# A helical minibinder against Mesomycoplasma proline dipeptidase pepQ

The starting design is a 63-residue minibinder that lays its first and third helices against the proline dipeptidase pepQ of Mesomycoplasma.

Target sequence: MKKTVVYEVNKSKFIPYFFNIETVEEINSIIQKIKKEHKKARHICYAYIINEQKMGFFDDGEPRGTAGKPLLCFLQLKKQMNSLIIVVRYFGGTKLGAGKLLRSYVKAASLII

Starting binder: QDDDDDFDMEDFVDEFREMLEELQEQGKSDDVEEIIAEFERFPRRGNEEEFLARLVRLLIAMS

Predicted starting complex, target first:
Amino acid sequence: MKKTVVYEVNKSKFIPYFFNIETVEEINSIIQKIKKEHKKARHICYAYIINEQKMGFFDDGEPRGTAGKPLLCFLQLKKQMNSLIIVVRYFGGTKLGAGKLLRSYVKAASLII
Amino acid sequence: QDDDDDFDMEDFVDEFREMLEELQEQGKSDDVEEIIAEFERFPRRGNEEEFLARLVRLLIAMS
């Protein structure tokens, strides 16, 4: 949460945020704050892991398999717990395709953890 | 939502090819052959989630 990082590819911008969280109930207020800061964003996708029994993701309209699930996989592979990763996307006018979209979400996340 | 769940495999294959080219430019030709063999050892027809997890694993390994 300290510095704004922007990853850009083909005019699309991906802005990652990372939070330590204790409960799923914290996520809604964090997402609403992000929405107020990014009113023009096309997608606000996220994934979280509280523990091995409580995890999830949200695509916010991105194609299935390109955003939320990859972010969750990223958290799992980085062995993160009590963690929330959010990636805000501004659409650049040109579709990236599913492969580059997945790569962009994971790359954005890797820049802050 | 189920109606929109099909992958465009060509897009994923294109990105996989770009990753391999990046590894070759870094002088990691042995890694490329191992990556291809690992990718082919686990066919992904009908199991999109494991396919995606392997792509994410590859991306992390490349960074």

Helix 1 sits over the target's Gly97 to Arg103, where its glutamates pair with Lys100 and Arg103. Helix 3 presents Leu52, Leu55, Val56, Leu59 and Ile60 to a largely hydrophobic surface that includes Pro70, Cys73, Phe74, Leu77, Leu102 and Val106. Residues numbered 64 or higher belong to the target, and the others to the binder unless stated otherwise.

All structures are predictions, and every judgement of binding is computed from them, not measured. Each mutant is built on, and compared with, the baseline, the best design up to that point.

## Helix 3 and the contacts around Arg103

The first mutant combines Asp5 to Val, Glu49 to Asp and Leu52 to Ser. Asp5 has no stable partner, Glu49 lies against Lys69, and Leu52 touches Gly65 and Leu102. With these substitutions, the binder is predicted to bind more loosely. Asp49 still meets Lys69 and Ser52 hydrogen-bonds to the Gly65 backbone, but that bond may be poor compensation for the lost hydrophobic contact with Leu102.

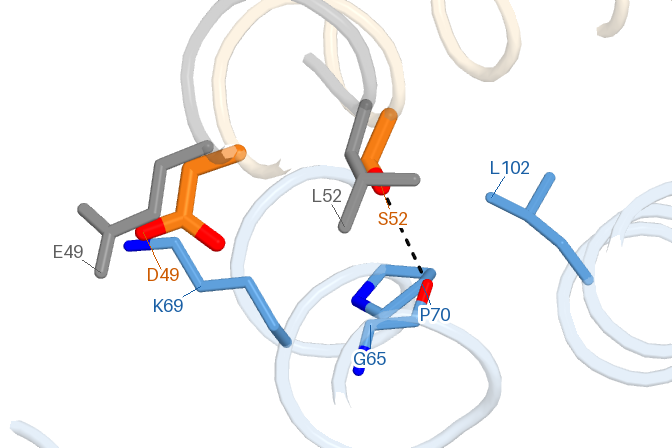
Leu52 to Ser and Glu49 to Asp beside Gly65, Lys69, Pro70 and Leu102, with old side chains gray, new ones orange and target residues blue. These views use one predicted model apiece and draw its polar contacts as dashes; the text counts only contacts that most of the models share.

Glu18 to Tyr, Glu22 to Trp and Leu52 to Trp replace the salt-bridge partners of Lys100 and Arg103, along with the leucine facing Gly65 and Leu102. Relative to the baseline, this is a far poorer binder in the model. No reliable arrangement of the complex emerges, so lost charge pairing and excess bulk are only possible explanations.

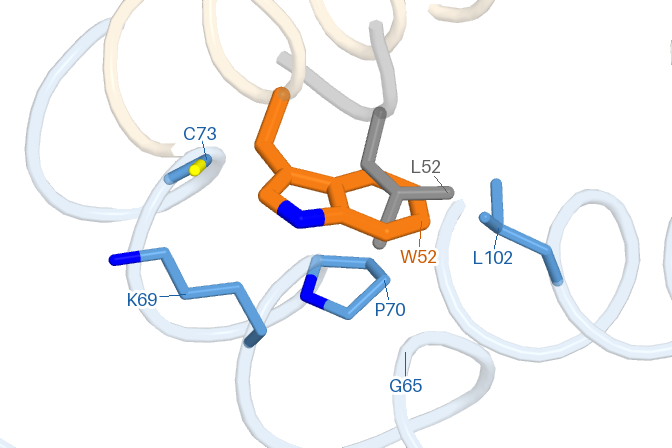
Leu52 to Trp near Gly65, Lys69, Pro70, Cys73 and Leu102.

Glu22 to Tyr, on its own, alters a salt-bridge partner of Arg103. It seems to hurt predicted binding. Tyr22 finds no lasting contact and the Glu18 bridge to Lys100 also disappears, suggesting that the ring does not repay the lost charge pairing.

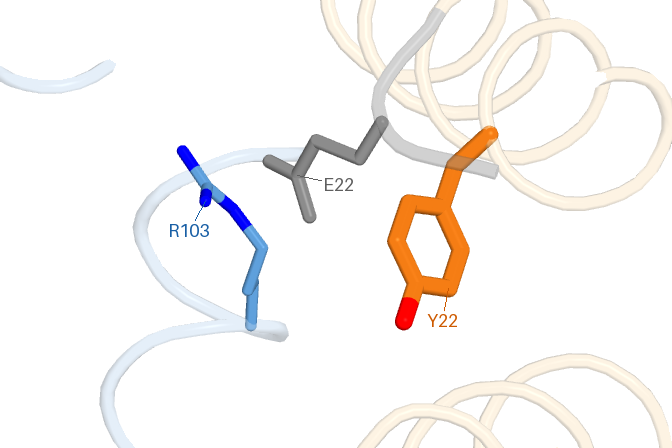
Glu22 to Tyr near Arg103.

Leu59 to Thr shortens a side chain resting against Arg103 and Val106. The mutant's modelled hold on the target is firmer, and it becomes the baseline. Threonine keeps both partners, so the contacts do not explain the gain, though a smaller, partly polar residue may suit the neighbouring arginine.

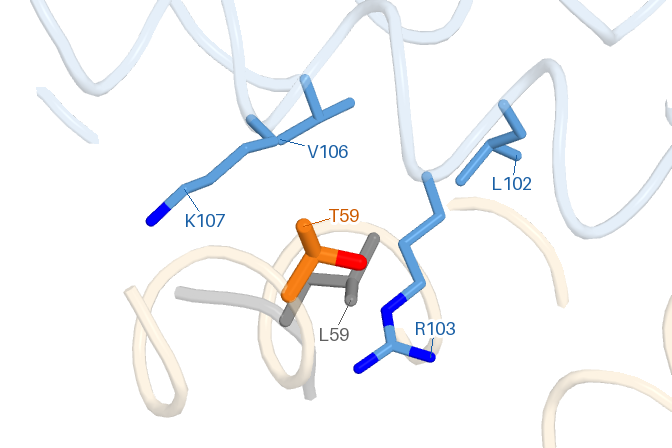
Leu59 to Thr beside Leu102, Arg103, Val106 and Lys107.

## Helix 1 and the Gly97 to Gly99 segment

Asp8 to Gln and Phe12 to Ile change an unengaged loop residue and a ring touching Thr66, Ala98, Gly99 and Leu102. The computed result is a loss in affinity. Gln8 reaches Ala98 and hydrogen-bonds to the Arg64 backbone, but Ile12 retains only Ala98 and Gly99, perhaps being too short to span the site.

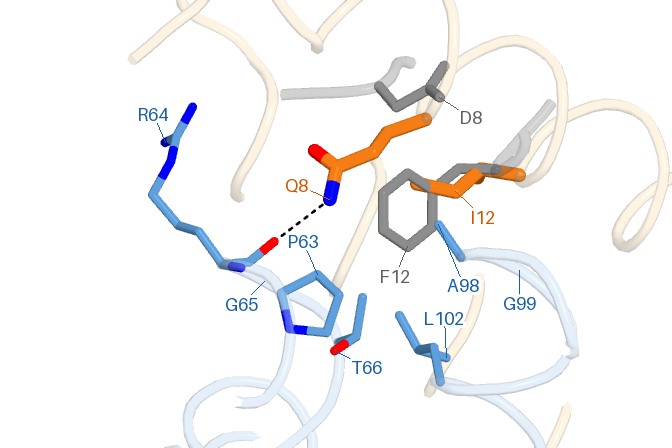
Phe12 to Ile and Asp8 to Gln near Arg64, Thr66, Ala98, Gly99 and Leu102.

The next mutant pairs Glu15 to Asp with Met19 to Trp. Glu15 lies along Gly99 and Lys100 and forms a salt bridge with Arg103, which Met19 also touches. Once both are in place, the binder is expected to bind more tightly, and the pair is carried forward.

Asp15 hydrogen-bonds to the backbone of Ala98 and Gly99, where a helix begins and exposed amide groups would welcome a short carboxylate. Trp19 lies against Arg103, as aromatic rings often do, while Phe7 and Phe16 join the interface. These contacts apparently outweigh the salt bridges lost at positions 15, 18 and 22, although neither substitution can be credited alone.

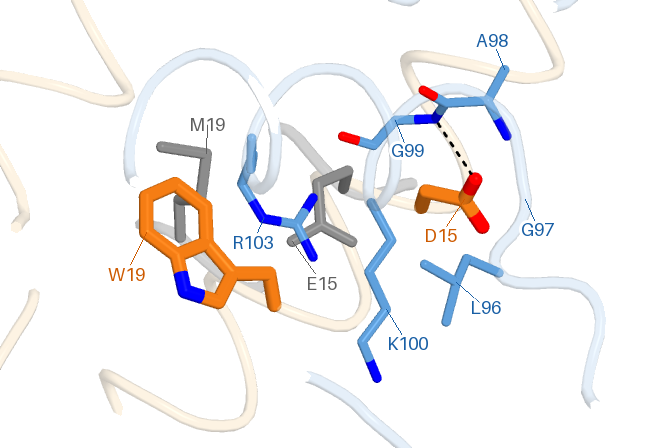
Glu15 to Asp and Met19 to Trp beside the target segment from Leu96 to Lys100, and Arg103.

## The Cys73 and Leu77 patch

Ile35 to Val, Ala53 to Phe and Arg57 to Glu come together. Ile35 is outside the interface, Ala53 grazes Cys73, and Arg57 touches Leu77. The combination makes a better predicted binder and becomes the baseline. Phe53 covers Cys73 and Leu77, Glu57 keeps the Leu77 contact, and Val56 and Ile60 gain Leu102 and Leu77 respectively. Fuller burial of this hydrophobic patch is a plausible cause, though the three substitutions are not separated.

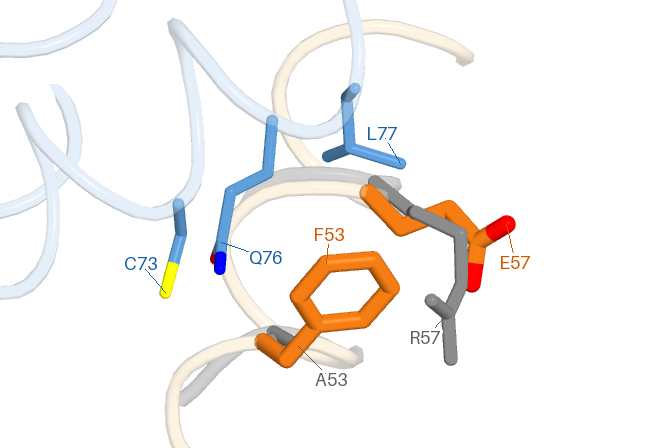
Ala53 to Phe and Arg57 to Glu beside Cys73, Gln76 and Leu77.

## The binder's loops and position 12

Asp5 to Ser changes a loop residue with no persistent target partner. It appears to harm computed binding. Serine is equally unengaged, so the contacts offer no explanation, though long-range attraction to the positively charged site may be reduced.

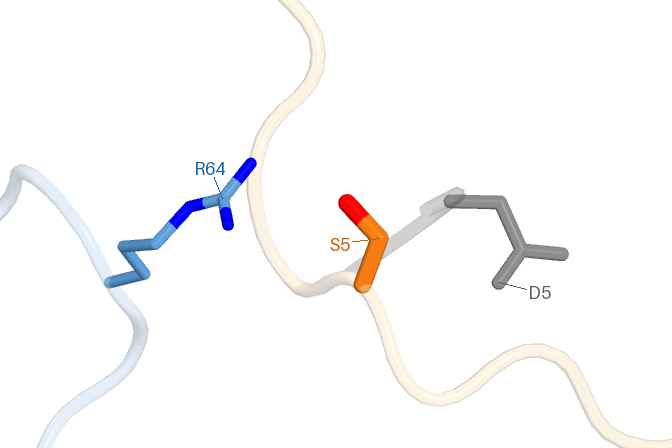
Asp5 to Ser near Arg64.

Phe12 to Ile is next combined with Glu57 to Arg and Leu58 to Val. Phe12 now touches Gly65, Thr66, Ala98 and Leu102, Glu57 meets Leu77, and Leu58 has no partner. Against the baseline, the predicted hold is much looser. Arg57 keeps Leu77, but Ile12 gives up Gly65 and Thr66, and the Glu48 bridge to Arg64 breaks. The binder may be less well seated against this target loop.

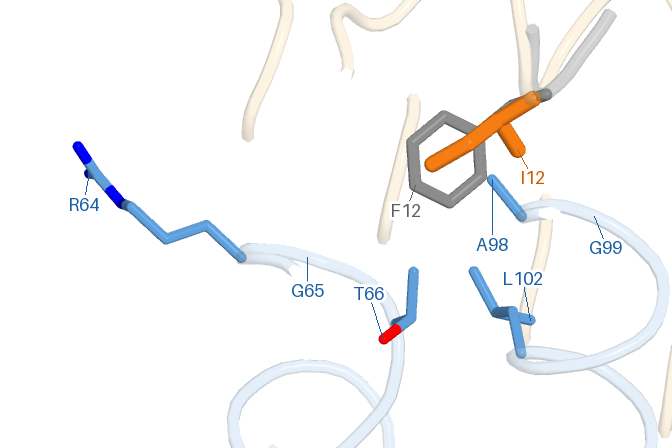
Phe12 to Ile near Arg64, Gly65, Thr66, Ala98, Gly99 and Leu102.

Asp8 to Gln and Arg45 to Thr affect loop residues that do not engage the target. Modelled affinity falls. Neither replacement makes a lasting contact, and the cause is not evident from the interface.

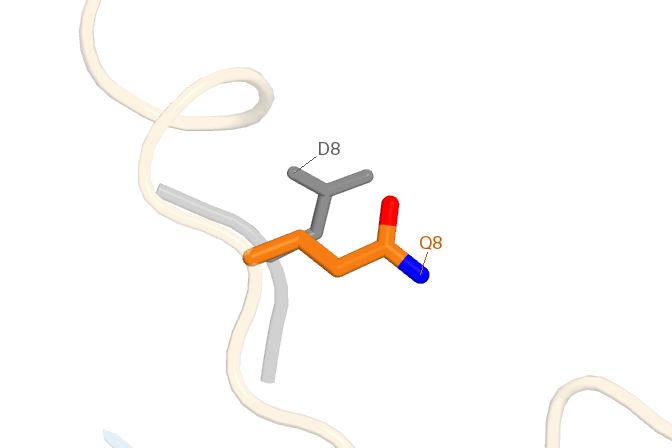
Asp8 to Gln, with no target residue close enough to be drawn.

Phe12 to Ile with Glu49 to Asp alters the ring spanning Gly65 to Leu102 and the salt-bridge partner of Lys69. This mutant is predicted to bind far more loosely. Asp49 preserves the bridge but otherwise lies less closely against Lys69, while both Ile12 and Val56 lose Leu102. Thinner hydrophobic packing is the likely cost.

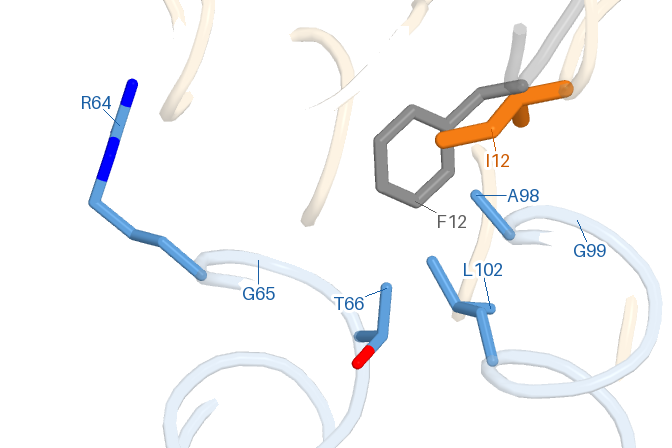
Phe12 to Ile with Gly65, Thr66, Ala98 and Leu102 among the surrounding target residues.

## The periphery and the helix 1 scaffold

Val13 to Ala, Asp31 to Leu and Ser63 to Gln all replace residues lacking a regular target contact. The model rates the result a poorer binder. Gln63 touches Lys107 and hydrogen-bonds to Ser110, so the new contacts do not account for the loss, which may arise within the binder itself.

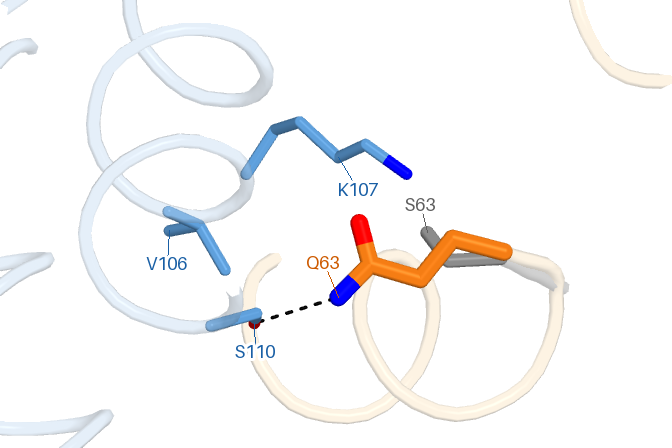
Ser63 to Gln beside Val106, Lys107 and Ser110.

Leu20 to Glu changes a helix 1 residue that does not engage the target. It seems to hurt predicted binding severely. Glu20 makes no target contact either. Leu20 may support the binder's hydrophobic core, where a charge would be poorly tolerated.

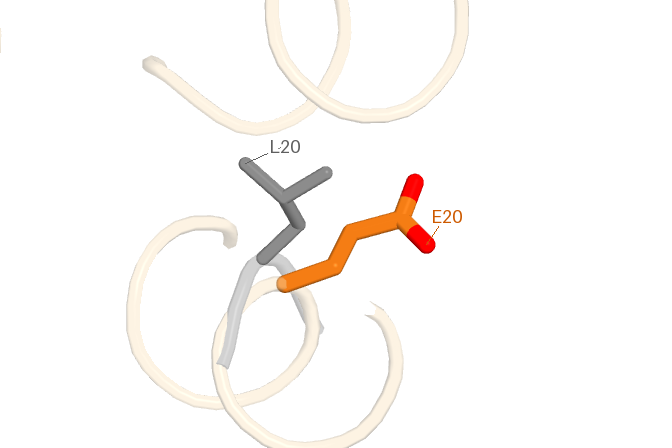
Leu20 to Glu, with no target residue near enough to be shown.

## The surface around Gly65 and Leu102

Phe7 to Arg, Phe12 to Ile and Glu48 to Gln replace the ring against Arg64 and Gly65, the ring reaching from Gly65 to Leu102, and a salt-bridge partner of Arg64. The computed hold is much looser. Arg7 and Gln48 disengage, and Ile12 touches only Ala98 and Gly99. Asp5 picks up Arg64, but apparently cannot make up for these losses.

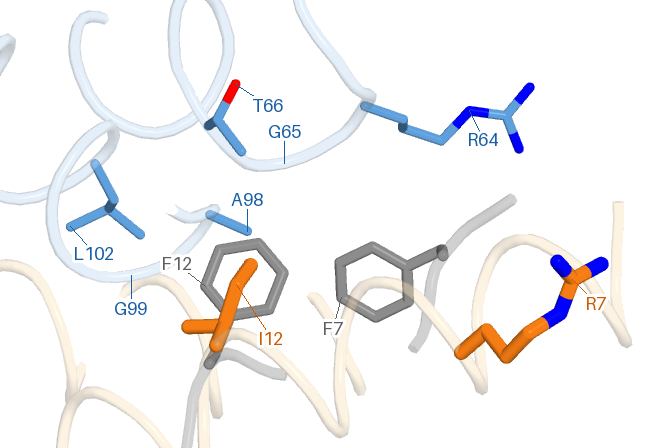
Phe12 to Ile and Phe7 to Arg near Arg64, Gly65, Thr66, Ala98 and Leu102.

Phe7 to Tyr and Phe12 to His put more polar rings in place of the two phenylalanines flanking Gly65. A large loss in affinity is predicted. Tyr7 shifts to the target's Pro63, Gly97 and Ala98, His12 retains only Ala98, and Phe16 loses its target contacts. This suggests that aromaticity alone is insufficient here.

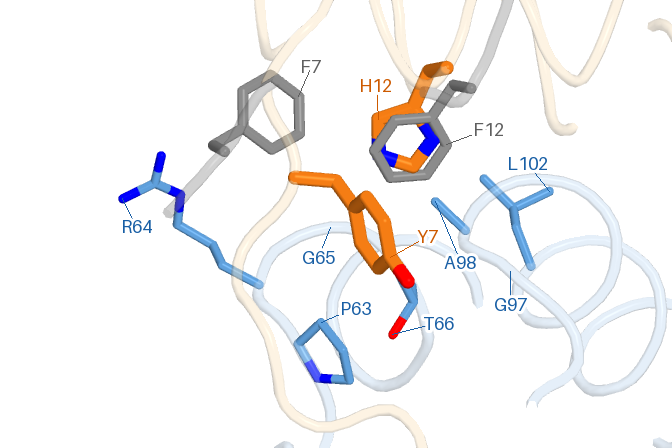
Phe12 to His and Phe7 to Tyr near the target's Pro63, Gly65, Gly97, Ala98 and Leu102.

Phe12 to Leu and Glu49 to Lys exchange the ring covering Gly65, Thr66, Ala98 and Leu102 and reverse the charge facing Lys69. The binder is expected to bind much more loosely. Leu12 touches only Ala98, Lys49 disengages, and the Glu48 bridge is lost. Reduced coverage and repulsion from Lys69 may both contribute.

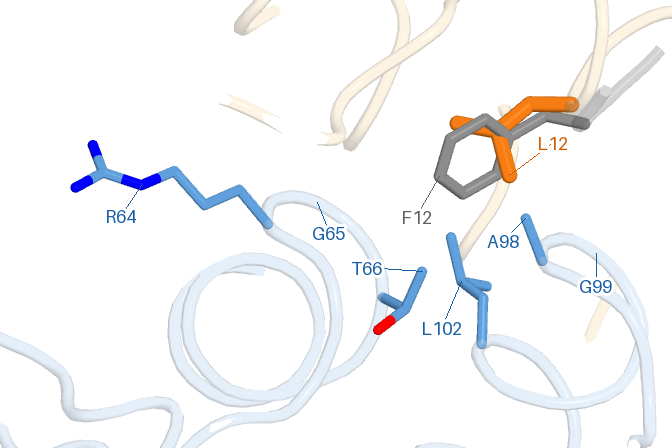
Phe12 to Leu near Gly65, Thr66, Ala98 and Leu102.

Asp15 to Pro and Leu52 to Met change the residue bonded to the backbone of Ala98 and Gly99 and the one touching Gly65 and Lys69. Together they make a far poorer predicted binder. Met52 extends to Pro70, Cys73 and Leu102, but Pro15 only brushes the target. Proline cannot reproduce the carboxylate's hydrogen bonds and may also distort helix 1.

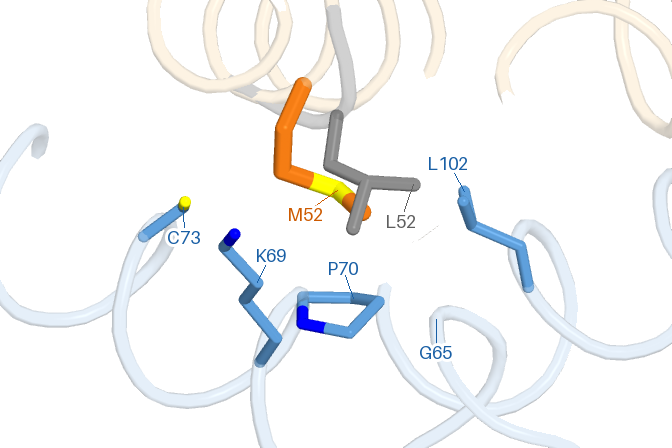
Leu52 to Met beside Gly65, Lys69, Pro70, Cys73 and Leu102.

Phe12 to Ile and Phe53 to Met replace the ring between Gly65 and Leu102 and the ring over Cys73 and Leu77. The pair appears to damage modelled binding greatly. Met53 keeps both partners and adds Gln76, whereas Ile12 and Val56 lose Leu102 and Glu57 loses Leu77. The aliphatic replacements probably fill these surfaces less well.

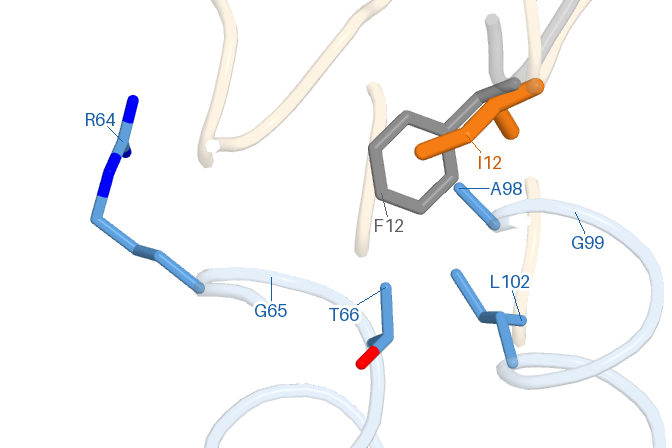
Phe12 to Ile beside Arg64, Gly65, Thr66, Ala98, Gly99 and Leu102.

## What the target asks of a binder

The best design carries Glu15 to Asp, Met19 to Trp, Ile35 to Val, Ala53 to Phe, Arg57 to Glu and Leu59 to Thr. Its interface is modelled with confidence, and its predicted binding is far better than that of the starting design.

Final binder: QDDDDDFDMEDFVDDFREWLEELQEQGKSDDVEEVIAEFERFPRRGNEEEFLFRLVELTIAMS

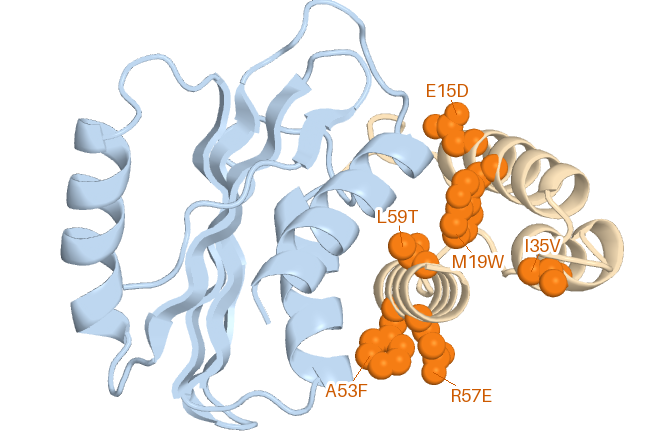
The final complex, with the target pale blue, the binder pale orange and side chains that differ from the start as orange spheres.

The predictions favor phenylalanines at positions 7, 12 and 16, covering the target's Gly65, Ala98, Gly99 and Leu102. Every mutant replacing Phe12 fares worse, although each also carries other substitutions. Nearby, they favor a short carboxylate at position 15 for the backbone of Ala98 and Gly99, together with tryptophan at 19 against Arg103.

On helix 3, the preferred pattern is hydrophobic at 52, 55, 56 and 60, with phenylalanine at 53 over Cys73 and Leu77 and threonine at 59 beside Arg103 and Val106. Acidic residues at 4, 48 and 49 complement Arg64 and Lys69.

The models argue against smaller or more polar replacements for Phe12, proline at 15, positive charges facing Arg64 or Lys69, and the loss of Asp5 or Leu20, even though neither of these last two holds a steady contact with the target.